# Reshaping a nanobody against a Naegleria NTF2 domain-containing protein

The target, an NTF2 domain-containing protein from Naegleria: MSKLMHHEKKIADEAYFARQFFISYYYAWNTGRKELLYSLYSQRSTLLWNGLAYRGADIVNLYDKIYQQMCFTSFDYQVIDNEHMLLTSYGMLALDNDPSTARTFSHQFVIEAIKTSPQQTTVTPIILSENFRWIVKVDSGLFKEVFEEYDRGTQTP

The starting nanobody, numbered sequentially rather than by an antibody scheme: QVQLVESGGGLAKPGGSLRLSCVATGTIFDYQAMGWYRQAPGKDRELVAEIFPFGLTLYADSVKGRFTISRDDAKNAVYLQMSDLKSEDTAVYYCNIVRITERGGRFPILNYWGQGTRVTVSS

All structures and binding changes here were computed, not measured, and reflect how a structure prediction model judged each variant's interface.

## Contacts across the three binding loops

Round 1 tried F54G/F107Y. The binder's F54, in CDR2, packed against the target's F17, Q20, F21 and P125 and made a backbone hydrogen bond to T124. Its F107, in CDR3, lay on the target's F72 and F75. The bottom line was much poorer predicted binding. The model could not place the variant with confidence. Removing a well-surrounded ring seems costly, but the hydroxyl added at 107 may also have contributed.

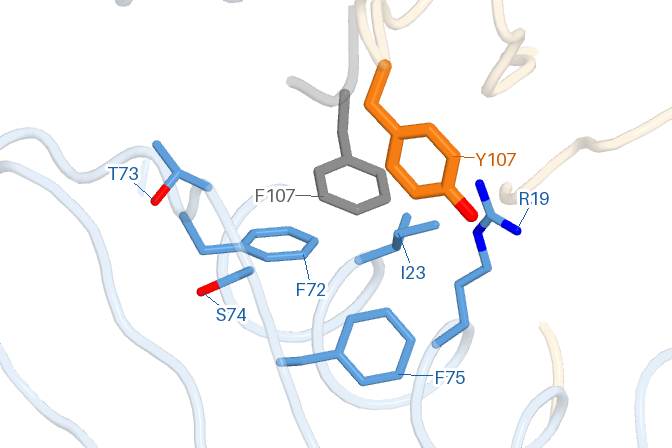
F107Y near the target's I23, F72 and F75, with the variant laid onto the earlier pose, the old side chain gray, the new one orange and target residues blue. Dashes in these pictures mark polar contacts in a single prediction; a bond that most other predictions lack is treated as absent in the text.

Round 2 made Y31N/T57S. Y31, in CDR1, had a backbone hydrogen bond to the target's Q20, while T57, in CDR2, only grazed its L36. The variant was predicted to engage the target less strongly than the starting design. N31 hardly reached Q20, S57 had no lasting contact, and the binder's R106 lost its salt bridge to the target's E149. Those lost polar links may explain the decline, though neither replacement was tested alone.

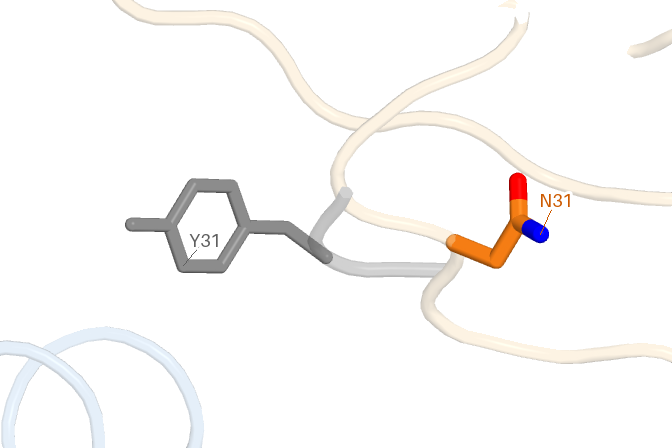
Y31N, with the old binder laid onto the new pose and no target residue close enough to draw.

Round 3 tested F107M, replacing the ring that rested on the target's F72 and F75. Incorporating it boosted predicted affinity, and it became the best design so far. The pose shifted: M107 packed against the target's I23, Y26 and C71, with a backbone hydrogen bond to V146. The binder's E102 took over contact with F72, and its I109 gained a backbone hydrogen bond to the target's E148. Flexible, nonpolar methionine probably let CDR3 settle where a rigid ring fitted less well.

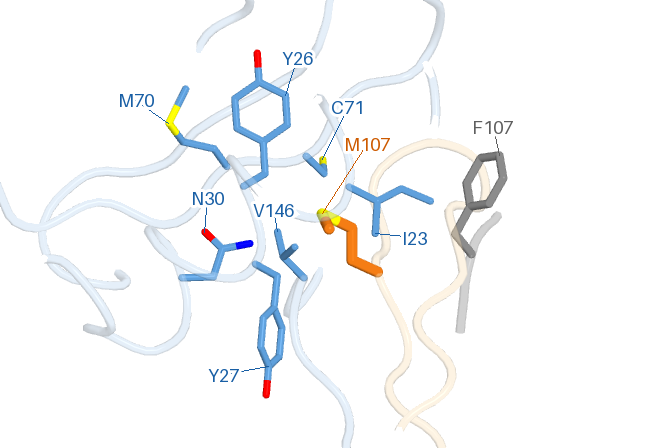
F107M among the target's I23, Y26, C71 and V146, with the old binder laid onto the new pose.

Round 4 added P53F/I109E to that design. P53, in CDR2, only brushed the target's Q20 and S24. I109, in CDR3, packed on the target's Y27, F147 and E149 and paired its backbone with E148 and Y150. This variant lost a great deal of predicted affinity. In a shifted pose, F53 reached the target's Y16 and Q20, but E109 held no consistent contact and the binder's M107 left the target's Y26. In this setting, the new packing apparently could not offset the disturbance to CDR3.

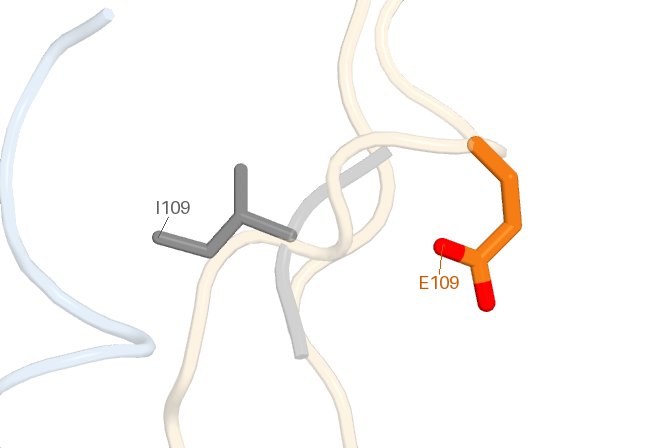
I109E, with the old binder laid onto the new pose and no target residue near enough to show.

## CDR2 and the end of CDR3

Round 5 tried L56V/Y59L in CDR2. L56 sat against the target's L36 and L40, whereas Y59 had no regular partner. The pair sharply weakened predicted binding and left no reliable pose. Valine may be too short for that leucine patch, or Y59 may have supported the nanobody's own structure.

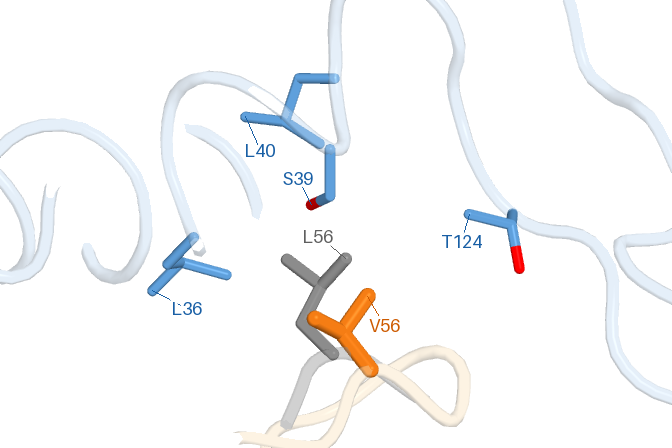
L56V beside the target's L36, S39, L40 and T124.

Round 6 made L110D/N111S in CDR3. L110 packed on the target's Y150, and N111 lay against its D151 with backbone hydrogen bonds to Y150 and R152. The net result was poorer predicted binding. The pose moved, leaving S111 on the target's G153 and D110 scarcely touching it. The binder's R103 and R106 gained salt bridges to the target's E149, but these apparently did not make up for the lost packing and backbone pairing.

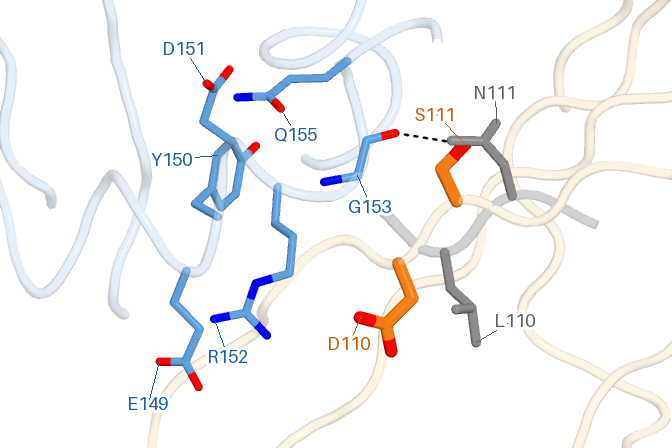
L110D/N111S alongside the target's E149 through G153 and Q155.

Round 7 tested E50Q alone. E50, in CDR2, formed a salt bridge with the target's R33. The variant was predicted to engage the target far less strongly than the best design so far, and no trustworthy pose emerged. Glutamine keeps nearly the same shape without the charge, so the negative charge facing R33 was most likely what mattered.

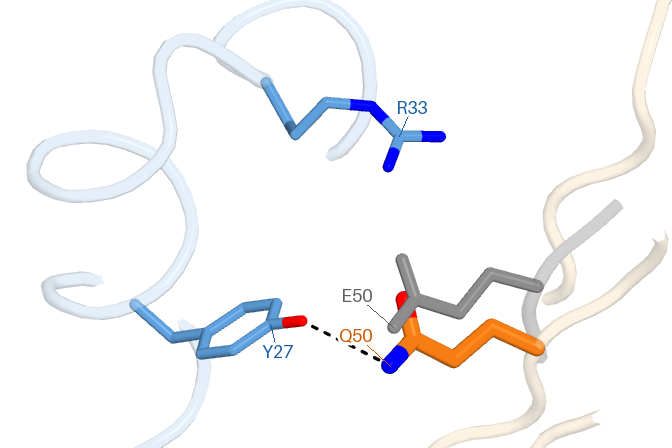
E50Q next to the target's Y27 and R33.

Round 8 tried L110Y, exchanging the leucine on the target's Y150 for an aromatic ring. Incorporating it left predicted affinity about the same, so it was not kept. Y110 preserved the Y150 contact and also reached the target's R152. The site seems to have room for a larger side chain without rewarding it.

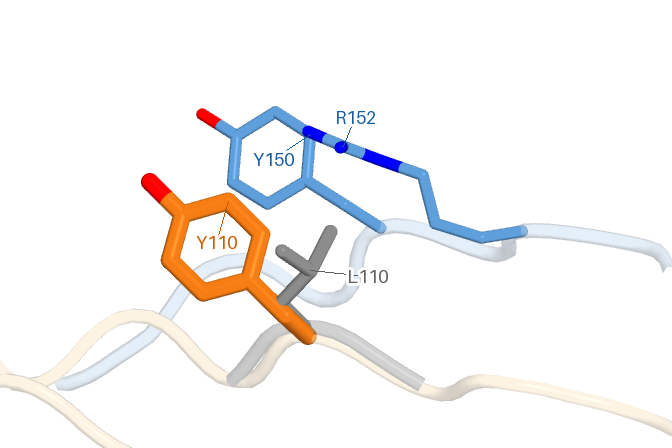
L110Y with the target's Y150 and R152.

## CDR1 and CDR2 around the target's Q20

Round 9 made D30S/T57F. D30, in CDR1, had a salt bridge with the target's R19, while T57 made no persistent contact. The variant lost much of its predicted affinity and could not be docked confidently. Losing the acid at 30 and crowding CDR2 with a ring at 57 are both plausible causes.

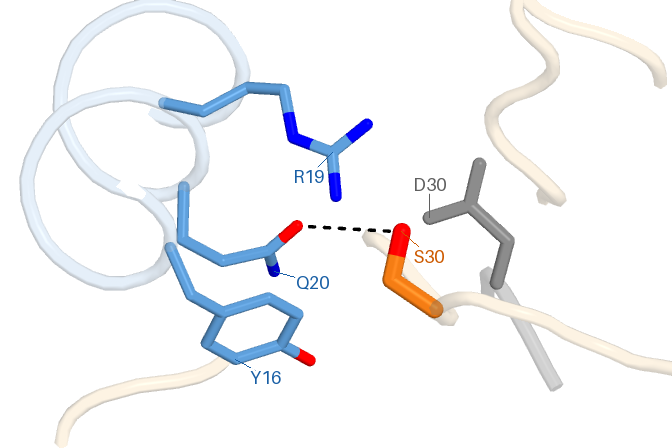
D30S near the target's Y16, R19 and Q20.

Round 10 tried F52L/P53F in CDR2. F52 packed on the target's Y27, R33 and L36, and P53 skimmed its Q20 and S24. The pair improved predicted binding and joined F107M in the best design so far. L52 kept Y27 and L36 while trading R33 for S24, and F53 packed on Q20. The binder's framework residue L47 picked up the target's R33, and its D30 moved from the target's R19 to Y16. Moving bulk one position along the loop may have suited this helical surface, though the credit belongs to the pair.

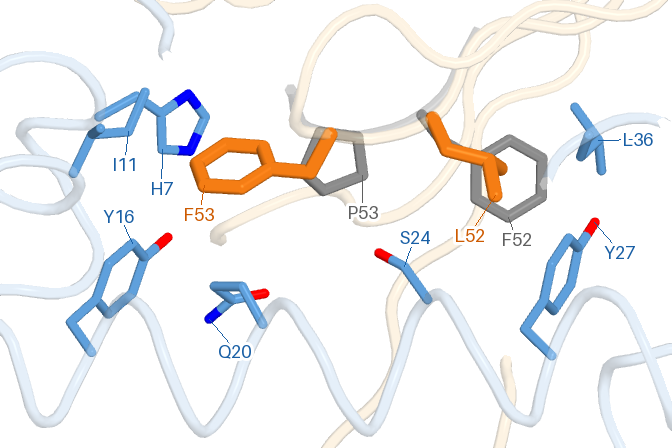
F52L/P53F facing the target's Y16, Q20, S24, Y27 and L36.

Round 11 added F54L/P108A to the updated design. F54 still sat among the target's F17, Q20, F21 and P125, with its backbone bond to T124. P108, in CDR3, lightly touched the target's E149 and Y150. The upshot was far poorer predicted binding. The pose shifted, L54 retained only F17 and F21, and A108 made no stable contact. Thinner packing at 54 may have hurt, but so might losing a proline that stiffened CDR3.

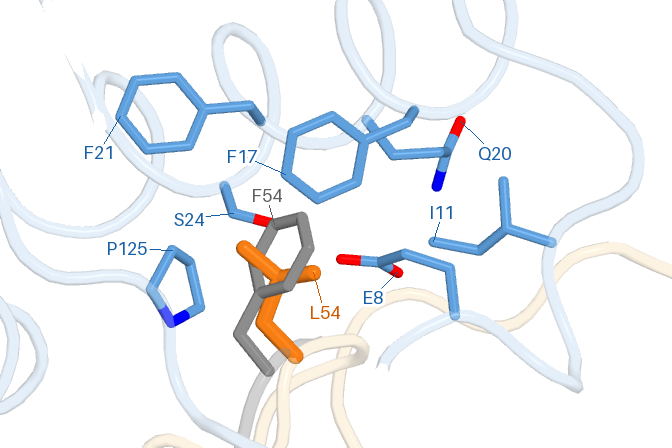
F54L among the target's F17, Q20, F21, S24 and P125.

Round 12 tested F54V alone, at the same ring between the target's F17, F21 and P125. The variant was predicted to engage the target much less strongly than the best design so far. V54 merely grazed the target's T124, and contacts gained elsewhere did not compensate. Valine is hydrophobic but probably too short to reach into this pocket.

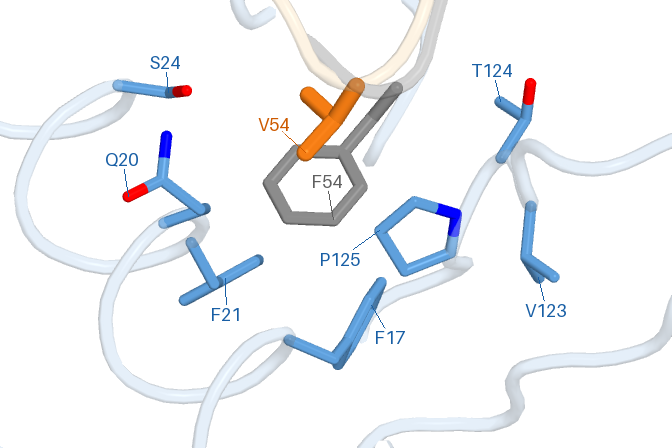
V54 replacing F54 near the target's F17, F21, T124 and P125.

Round 13 tried F54Q, putting a polar amide in place of the ring that packed on the target's F17 and F21. Incorporating it greatly reduced predicted affinity. Q54 hydrogen-bonded to the target's S24 and the backbone of Q20, and it kept P125, but lost both phenylalanines. New hydrogen bonds seemed a poor trade for that nonpolar contact.

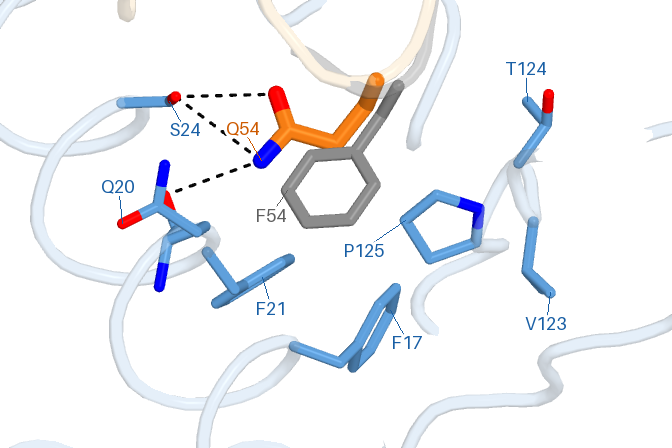
F54Q beside the target's F17, Q20, F21, S24 and P125.

Round 14 made F53D/F54L. F53 rested on the target's Q20, and F54 occupied the neighboring pocket. The variant roughly kept its predicted affinity and was not carried forward. D53 hydrogen-bonded to Q20, while L54 packed on the target's F17, Q20 and F21. Leucine could therefore serve at 54 in this setting, unlike in round 11. Either D53 compensated for the smaller side chain, or P108A had caused much of the earlier loss.

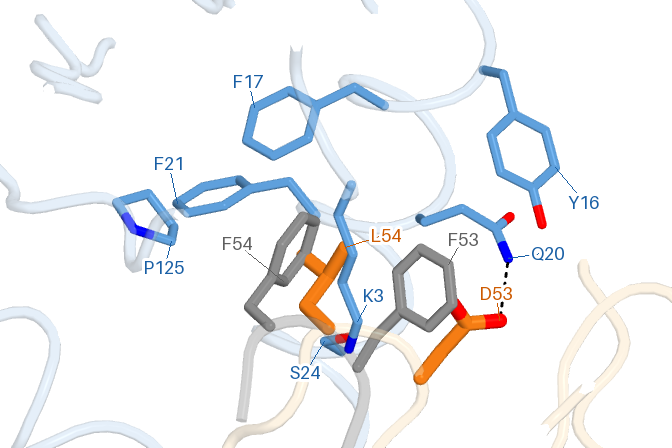
F53D/F54L near the target's Y16, F17, Q20 and F21.

## CDR3 and the loops flanking the target's helix

Round 15 tried I100Y/R106E in CDR3. I100 packed on the target's I23 and Y27, while R106 formed a salt bridge with its E145 and lay against E149. The pair weakened predicted binding. In a shifted pose, Y100 kept only I23, and E106 had almost no contact with E149. Placing an acid beside the target's glutamates was probably unfavorable, although the bulkier tyrosine may share responsibility.

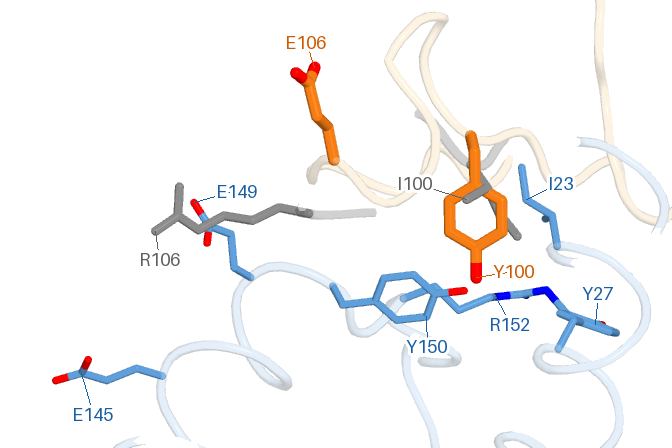
I100Y/R106E with the target's I23, Y27, E145 and E149.

Round 16 made Q32S/T101E. Q32, in CDR1, packed on the target's I23, and T101, in CDR3, had no steady partner. Overall, predicted binding was essentially unaffected, and the pair was not kept. S32 only brushed I23, and E101 found no partner either. The binder's E102 and M107 regained the target's F72 and Y26, respectively, perhaps balancing the small loss.

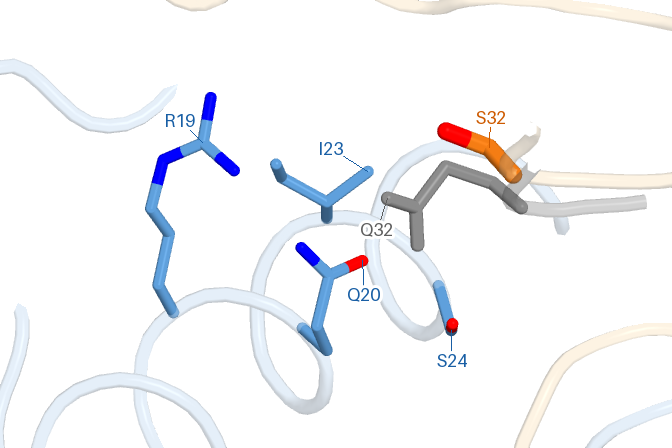
Q32S near the target's R19, Q20, I23 and S24.

Round 17 tested F54Y, adding a hydroxyl to the ring held by the target's F17, Q20, F21 and P125. The variant was predicted to engage the target far less strongly than the best design so far. With no confident pose, there were no contacts to explain why. The pocket may lack room or a hydrogen-bonding partner for a hydroxyl at the ring's tip.

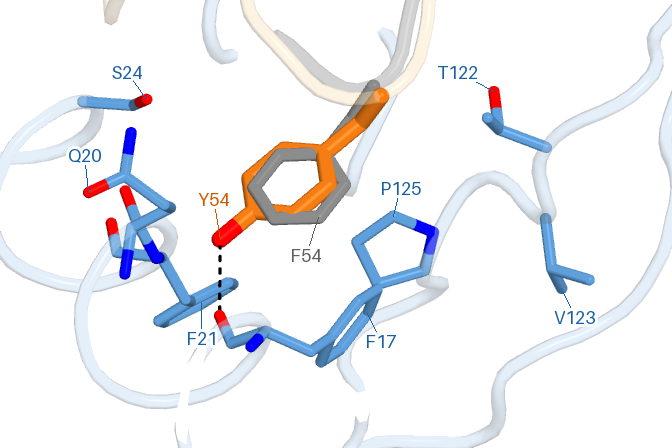
F54Y among the target's F17, Q20, F21 and P125.

Round 18 tried D30E/I109E. D30 packed on and hydrogen-bonded to the target's Y16. I109 packed on the target's Y150, G153 and T154, pairing its backbone with Y150 and G153. Incorporating the pair raised predicted affinity, and both replacements were kept. E30 preserved the Y16 contacts, while E109 had no consistent partner. The pose shifted so that the binder's F53 and F54 reached the target's T121, and F54 also gained S24, although M107 left the target's I23. Closer CDR2 seating may explain the gain. Since I109E also appeared in round 4's large predicted loss, its effect may depend on the surrounding sequence.

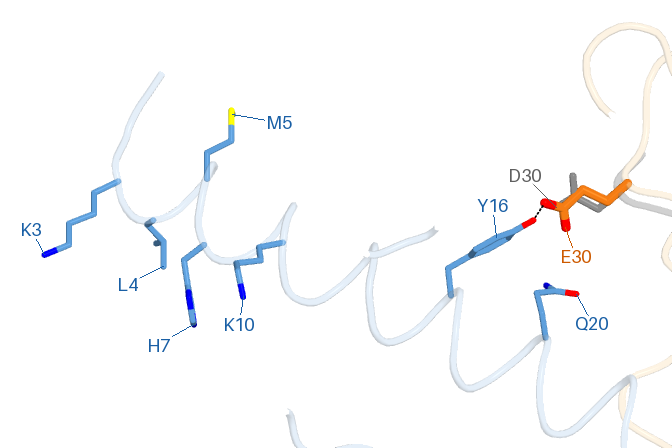
D30E near the target's H7, K10, Y16 and Q20.

## The assembled interface

The best design overall carried D30E/F52L/P53F/F107M/I109E. It was predicted to bind far better than the starting nanobody, with a confidently modelled interface.

Its sequence: QVQLVESGGGLAKPGGSLRLSCVATGTIFEYQAMGWYRQAPGKDRELVAEILFFGLTLYADSVKGRFTISRDDAKNAVYLQMSDLKSEDTAVYYCNIVRITERGGRMPELNYWGQGTRVTVSS

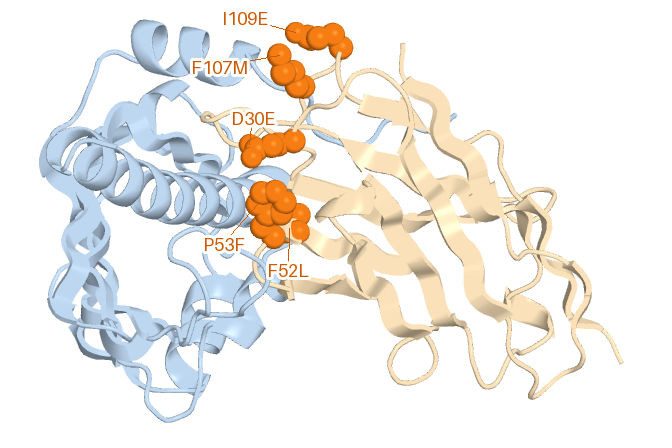
The whole final complex, with the target pale blue, the binder pale orange and side chains that differ from the start as orange spheres.

## What this target wants from a binder

The predictions favor two anchors in CDR2. Position 54 wants a sizable nonpolar side chain against the target's F17, F21 and P125, with phenylalanine the safest choice and leucine tolerated only alongside D53. Position 50 wants a negative charge facing the target's R33. Around these, the binder's L52, F53, L56 and L58 supply packing across the target's Q20, S24, Y27, L36 and L40. In CDR1, the best design places a glutamate at 30 against the target's Y16.

In CDR3, the modelled interface favors nonpolar I100 on the target's I23 and Y27, acidic E102 by its R19, and arginines at 103 and 106 toward its acidic E149 and D151. Methionine was preferred to phenylalanine at 107, though neither M107 nor E109 was among the final direct contacts, so they may act by shaping the loop.

The clearest things to avoid, according to the predictions, are neutralizing E50 and putting valine, glutamine or tyrosine at 54. Shortening L56, removing the acid at 30, replacing L110 and N111 with small polar residues, and reversing the charge at 106 also look risky, though each was tested only in a pair of replacements.